The target, an aldehyde-activating protein from Sorangium cellulosum: MTVKTYRASCMCKKVQFEVDVDLSKGTTRCNCTSCVKRRWWGVMVKPGHLRPIAGESELVKLGNSKGPGGFCKHCGIVAYAFGEAAEWNDGDYYSVNVATLDGLSPEERAAIPIMYLDGLHDTWAPLEASDQTRYL

The starting design, an 87-residue minibinder: GEQARLAKQARLNQQFINLVENIRQYIQKNQDKFSVSDPIFLKKSLVNLHKKYKKEPGVLVPYIEHWLMQIYHHLERIEARIKAREQ

Modelled complex:
Amino acid sequence: MTVKTYRASCMCKKVQFEVDVDLSKGTTRCNCTSCVKRRWWGVMVKPGHLRPIAGESELVKLGNSKGPGGFCKHCGIVAYAFGEAAEWNDGDYYSVNVATLDGLSPEERAAIPIMYLDGLHDTWAPLEASDQTRYL
Amino acid sequence: GEQARLAKQARLNQQFINLVENIRQYIQKNQDKFSVSDPIFLKKSLVNLHKKYKKEPGVLVPYIEHWLMQIYHHLERIEARIKAREQ
Repeated sequence: MTVKTYRASCMCKKVQFEVDVDLSKGTTRCNCTSCVKRRWWGVMVKPGHLRPIAGESELVKLGNSKGPGGFCKHCGIVAYAFGEAAEWNDGDYYSVNVATLDGLSPEERAAIPIMYLDGLHDTWAPLEASDQTRYL
Repeated sequence: GEQARLAKQARLNQQFINLVENIRQYIQKNQDKFSVSDPIFLKKSLVNLHKKYKKEPGVLVPYIEHWLMQIYHHLERIEARIKAREQ
């Protein structure tokens, strides 16, 4: 319902950060090959709503990313990725791996709304409930 | 009151989702028939919709912005393919 501040970390805890986000407003997953292989589950936040605490230098950038982020070189967990301002958005942003958010019970995690998108077929259609797990 | 405000936000959010879905379905059904002007026009339409609904408090939510991003990038790829074909 409201924005909360979450501590977040990779598996080995060498990468630590904070995220301000209202998870009840939704998150995304995609069935494209990259997202399936990475097990990516993401939410977008503005730059002031993600704050590194420790280990940002341990992150290895993904692809041609121009900003901070990536996966922890020690445990392999993708933490966050930076996105630059473009004409379709209102400025720079972070995409954050929701799995890195600490302090969520299994019940709270299960309640997070997810929009599943069909990137595999490049349609970007929301997936029907019967198809959501078939491609994950 | 607050209930009226939340109902308005939900209604506008649903209107926005429906408009984006209409554009996405149009792309899916017609992209093989596009000229270069079609993806250019549709990209401008998405940007204009985003700007309009961004002005409404509580309407745009993070997962919808990710959805818009993916549709916009799809249109960029369509435009590039048409331009390459016409060269």

The binder's third helix lay across target strands bearing Thr28, Met44 and Met115. Its first helix met the target loop from Asp122 to Pro126, and its second met the loop from Glu87 to Asp90. Every structure and outcome here was computed, and none was measured. Swaps were made on the incumbent, the best binder so far, and the residues they touched are the target's.

## Trial 1

Pro62Trp, His66Glu and Trp67Glu altered the third helix. Pro62 had touched Val43, His66 Thr28 and Met44, and Trp67 Met115, Leu117, Pro126 and the Trp124 backbone. The swaps likely disfavored complex formation. No reliable pose emerged; replacing a large aromatic with a charge on a hydrophobic patch was one plausible cause.

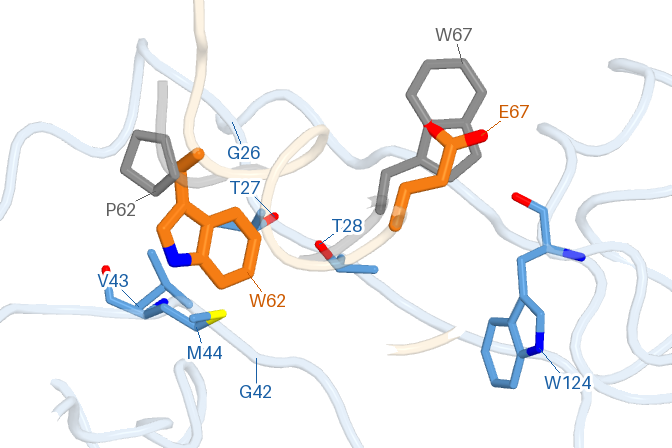
Pro62Trp and Trp67Glu near target Val43, Met44 and Trp124, with old side chains gray, new ones orange and target residues blue. Only one of the repeated predictions is pictured each time, with dashes for its possible hydrogen bonds; the text counts only contacts that most of the models share.

## Trial 2

Glu21Leu and Val61Arg replaced a first-helix residue grazing Pro126 and a loop residue resting on Lys25. The predicted binding verdict was unfavorable. The binder's placement became uncertain, perhaps because Arg61 brought positive charge toward Lys25.

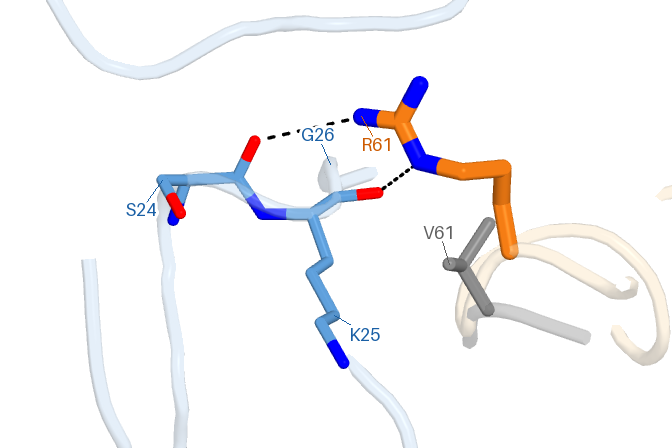
Val61Arg near target Ser24, Lys25 and Gly26.

## Trial 3

His74Arg replaced a third-helix histidine that hydrogen-bonded to Asp122 and leaned on Trp124. Carrying it, the binder was predicted to attach about as firmly. Arginine bonded to the Asp122 and Thr123 backbones and still touched Trp124, apparently an even exchange. Binder His50 and Leu68 also reached Trp88.

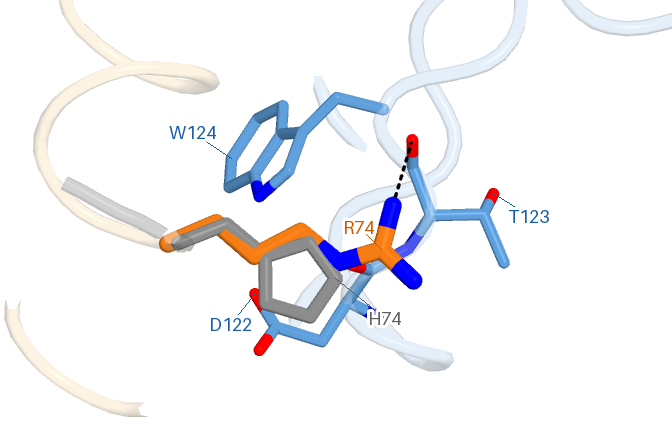
His74Arg beside target Asp122, Thr123 and Trp124.

## Trial 4

His66Glu came alone, where histidine had hydrogen-bonded to Thr28 and packed against Met44. Introducing it greatly raised predicted affinity, making this design the incumbent. Glutamate touched both residues without the hydrogen bond, while binder Val47, His50 and Leu68 gained contact with Trp88. Similar gains had not helped in trial 3, so the contacts left the improvement largely unexplained.

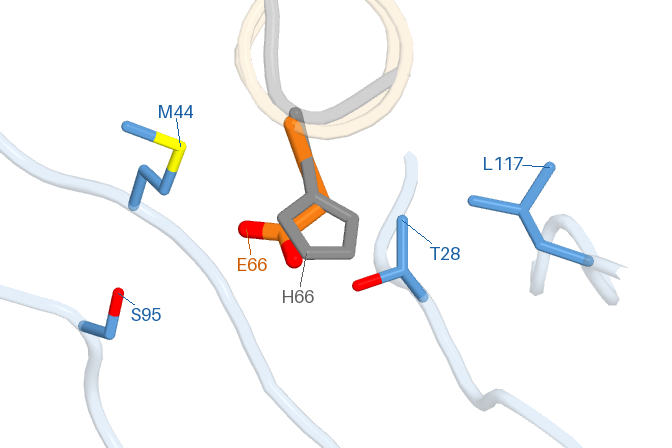
His66Glu among target Thr28, Met44, Ser95 and Leu117.

## Trial 5

Glu65Val, Trp67Phe and Tyr72Gln changed the third helix. Glu65 had touched Met44, Trp67 the Met115 patch and Trp124 backbone, and Tyr72 Glu87 and Trp88. Together they likely disfavored complex formation strongly. No dependable pose remained. Phenylalanine lacks tryptophan's hydrogen-bond donor and glutamine lacks tyrosine's ring, and either loss could have mattered.

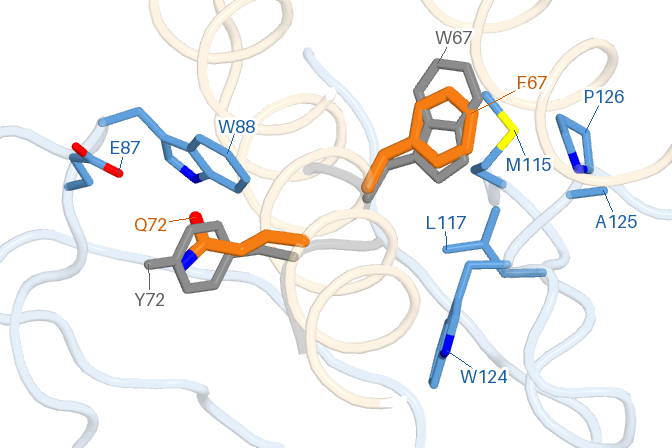
Trp67Phe and Tyr72Gln with target Glu87, Trp88, Met115 and Trp124.

## Trial 6

Val47Ala shortened a second-helix residue touching Glu87 and Trp88, and Ile71Met replaced one skimming Trp124. For this pair, the computed binding verdict was unfavorable. Ala47 kept only Glu87, and Met71 remained peripheral. Lost hydrophobic cover on Trp88 may have counted, although binder His50 now packed there.

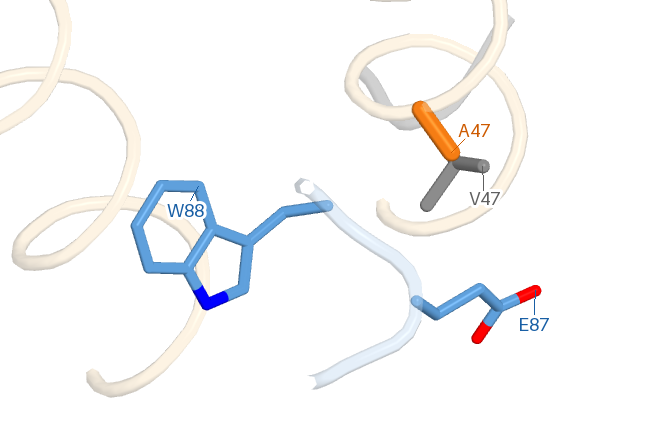
Val47Ala beside target Glu87 and Trp88.

## Trial 7

Lys54Arg, Tyr72Leu and Arg77Asn each changed a polar contact. Lys54 had paired with Asp90, Tyr72 with Glu87, and Arg77 with Asp122. With these swaps, the binder was expected to attach less firmly. Arg54 kept its salt bridge, but Leu72 retained only packing on Trp88 and Asn77 made no lasting contact. Releasing Glu87 and Asp122 probably contributed.

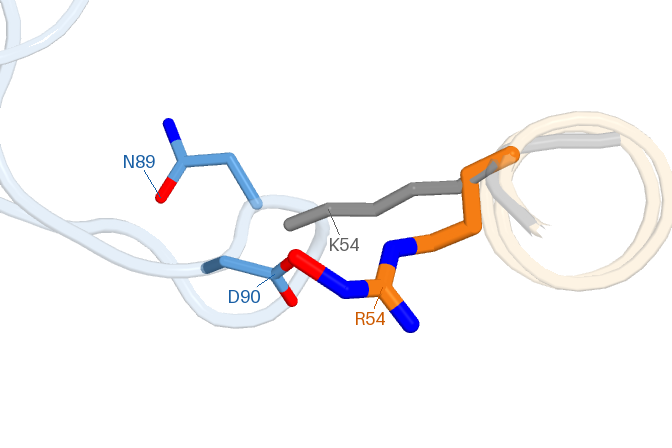
Lys54Arg beside target Asn89 and Asp90.

## Trial 8

Arg24Val replaced a first-helix arginine that bonded to the Thr123 backbone and lay along Trp124 and Ala125. The swap sharply lowered predicted affinity. Valine reached only Ala125, and binder Glu65 ended up near the like-charged Asp90. Holding this loop evidently called for arginine's length and hydrogen-bond donors.

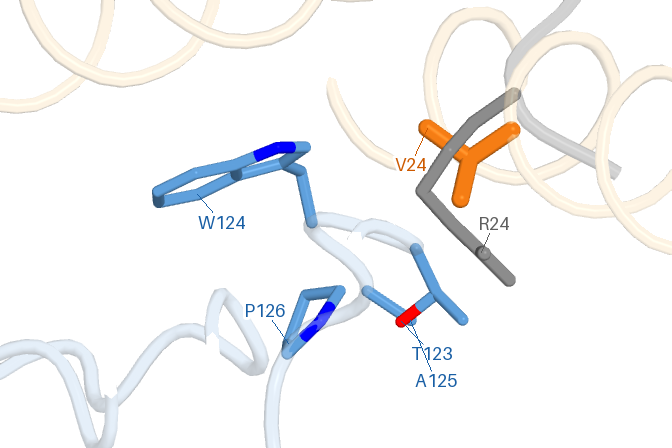
Arg24Val along the target loop from Thr123 to Pro126.

## Trial 9

Pro62Ile and Trp67Leu replaced the residues against Val43 and the Met115 patch. They likely disfavored complex formation by a wide margin. The complex could not be modelled with confidence. Every variant lacking Trp67 had now fared badly, suggesting a need for its broad ring, though other swaps always accompanied its loss.

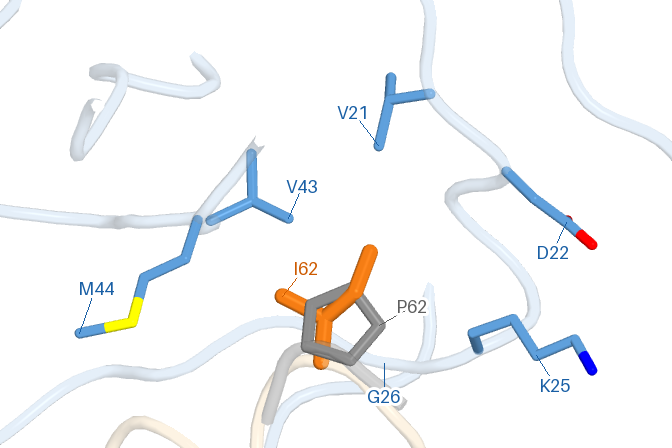
Pro62Ile near target Lys25, Gly26, Val43 and Met44.

## Trial 10

Asn13Gln, His50Arg and His73Lys spanned all three helices. Asn13 had no persistent partner, His50 touched Asn89 and bonded to the Trp88 backbone, and His73 brushed Trp88. The predicted binding verdict was favorable, and the variant became the incumbent. Arg50 formed a salt bridge with Asp90 despite nearing target Lys46, Gln13 stayed free, and Lys73 grazed Tyr93. The new charge pair was the likeliest contributor, though never tested alone.

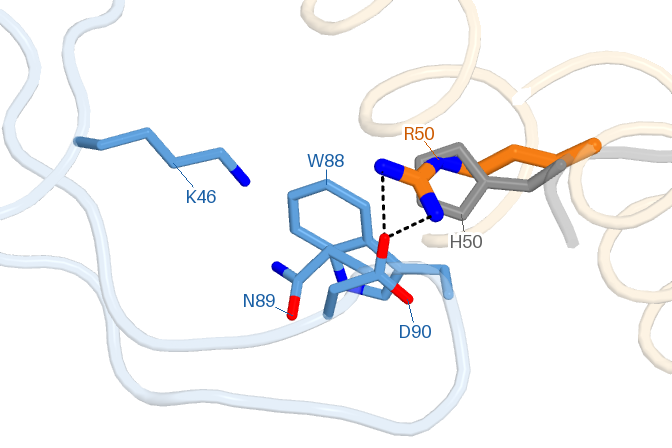
His50Arg among target Lys46, Trp88, Asn89 and Asp90.

## Trial 11

Trp67Arg and His74Lys replaced the ring on Met115 and Leu117 and the histidine holding Asp122 and Trp124. Carrying both, the binder was predicted to attach far less firmly. Arg67 left the hydrophobic patch for the Thr123 and Trp124 backbones, and Lys74 kept only a salt bridge to Asp122. Binder Arg24 and Gln28 lost Thr123, so the new polar bonds seemingly came at the expense of established ones.

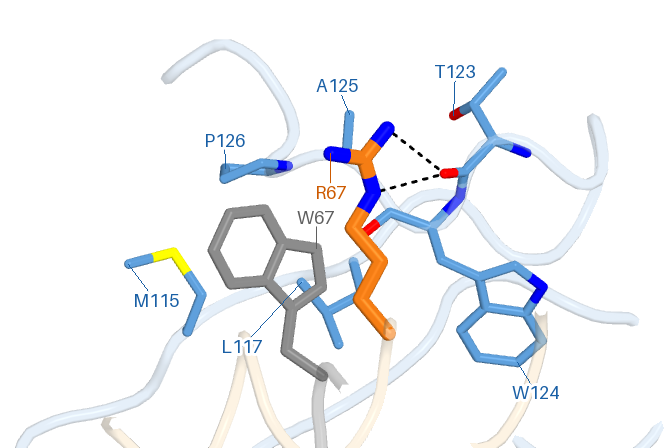
Trp67Arg with target Met115, Leu117, Thr123 and Trp124.

## Trial 12

Pro39Val changed a second-helix residue with no regular partner, while His74Arg revisited the contact with Asp122 and Trp124. Introducing them kept predicted affinity about level. Val39 stayed clear of the target, and Arg74 formed a salt bridge with Asp122, plausibly offsetting the lost hydrogen bonds and Trp124 packing.

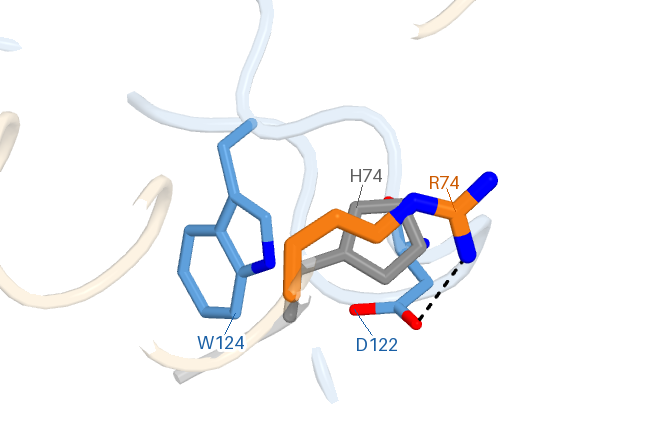
His74Arg beside target Asp122 and Trp124.

## Trial 13

Tyr63Pro and Gln70His replaced third-helix residues lying on Gly26 and Met115, and on Trp124, respectively. The pair likely favored complex formation and was carried into the new incumbent. Pro63 added Lys25, and His70 kept Trp124. Binder Pro62 regained Val43, Ile64 reached Met115, and Glu66 hydrogen-bonded to Thr28. Compact proline, well suited to a helix's first turn, may have let its neighbors settle closer.

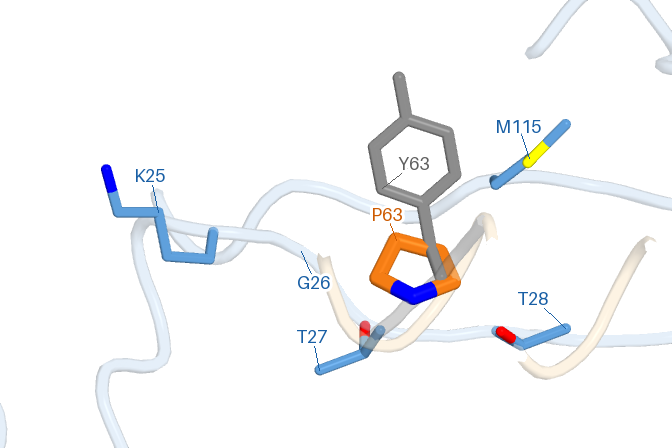
Tyr63Pro near target Lys25, Gly26, Thr28 and Met115.

## Trial 14

Lys54Arg, Val61Ile and Glu65Pro altered residues that paired with Asp90, rested on Lys25 and skimmed Met44, respectively. Here the computed binding verdict was strongly unfavorable. No trustworthy pose was found. The first two swaps were conservative, so suspicion fell on Pro65, which could have distorted the third helix.

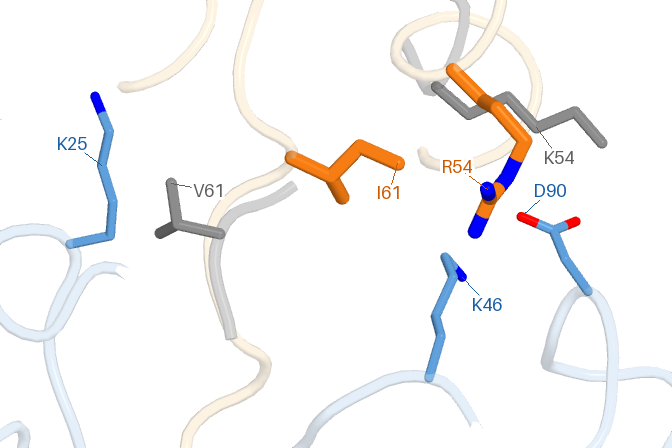
Lys54Arg and Val61Ile, laid onto the incumbent's pose, near target Lys25, Lys46 and Asp90.

## Trial 15

His70Lys exchanged the histidine lying against Trp124. With it, the binder was expected to attach with roughly equal firmness. Lysine packed on the same ring, as glutamine had earlier, suggesting that this contact needed no particular end group.

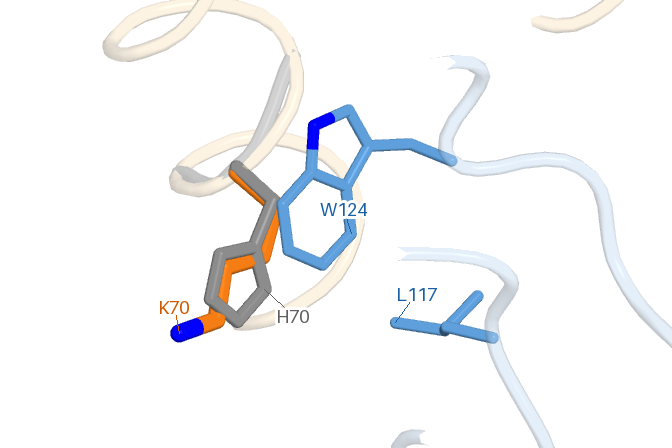
His70Lys beside target Leu117 and Trp124.

## Trial 16

Glu21Leu, Ile64Leu and His74Phe replaced residues grazing Pro126, touching Met115 and hydrogen-bonding to Asp122, respectively. Introducing them lowered predicted affinity substantially. Leu21 brushed Ala125 and Leu64 kept Met115, but Phe74 merely rested against Asp122. Binder Arg24 and Gln28 again lost Thr123. A nonpolar ring facing a carboxylate probably helped unsettle the hold on this loop.

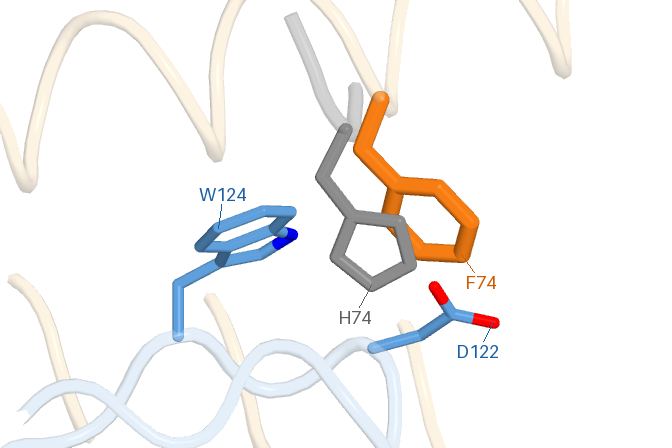
His74Phe beside target Asp122 and Trp124.

## Trial 17

Lys54Tyr and Pro63Asn replaced the lysine paired with Asp90 and the proline against Lys25, Gly26 and Met115. They likely disfavored complex formation. Tyr54 offered Asp90 a hydrogen bond in place of a salt bridge, Asn63 traded Lys25 for Thr27, and binder Ile64 left Met115. Either the lost charge or looser packing could have been responsible.

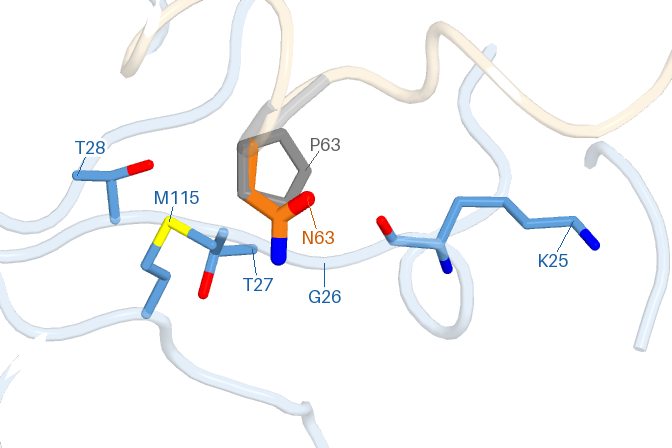
Pro63Asn near target Lys25, Gly26, Thr27 and Met115.

## The design and the target's preferences

The best design came from trial 13 and carried Asn13Gln, His50Arg, Tyr63Pro, His66Glu, Gln70His and His73Lys. It was predicted to bind far better than the start, with a confidently modelled interface.

Its sequence: GEQARLAKQARLQQQFINLVENIRQYIQKNQDKFSVSDPIFLKKSLVNLRKKYKKEPGVLVPPIEEWLMHIYKHLERIEARIKAREQ

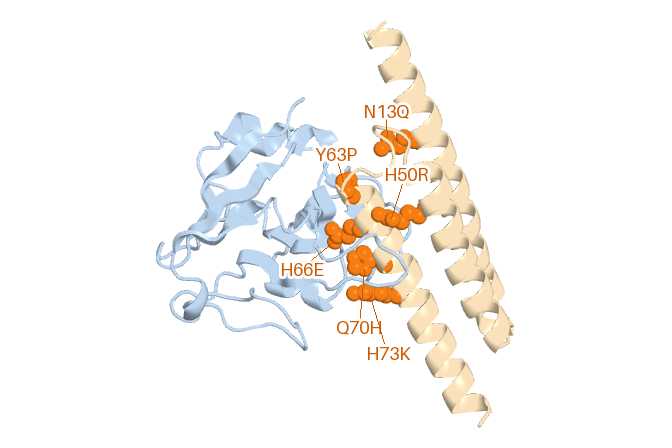
The final complex, with the target pale blue, the binder pale orange and side chains differing from the start as orange spheres.

The predictions favored Glu66 against target Thr28 and Met44, and long, hydrogen-bonding Arg24 along the target's Thr123 loop, the two preferences that single swaps showed most clearly. Combined swaps pointed to binder Trp67 over the hydrophobic patch and compact Pro63 near target Gly26. They also supported positive side chains at binder positions 50 and 54 for target Asp90 and at 77 for Asp122, with binder Val47 and Tyr72 against the Glu87–Trp88 loop. Binder position 74 accepted histidine or arginine, and position 70 histidine or lysine.

The predictions argued against shortening Arg24 and, less directly, against replacing Trp67, placing phenylalanine or lysine at 74, putting proline at 65, or giving up salt bridges to the target's aspartates.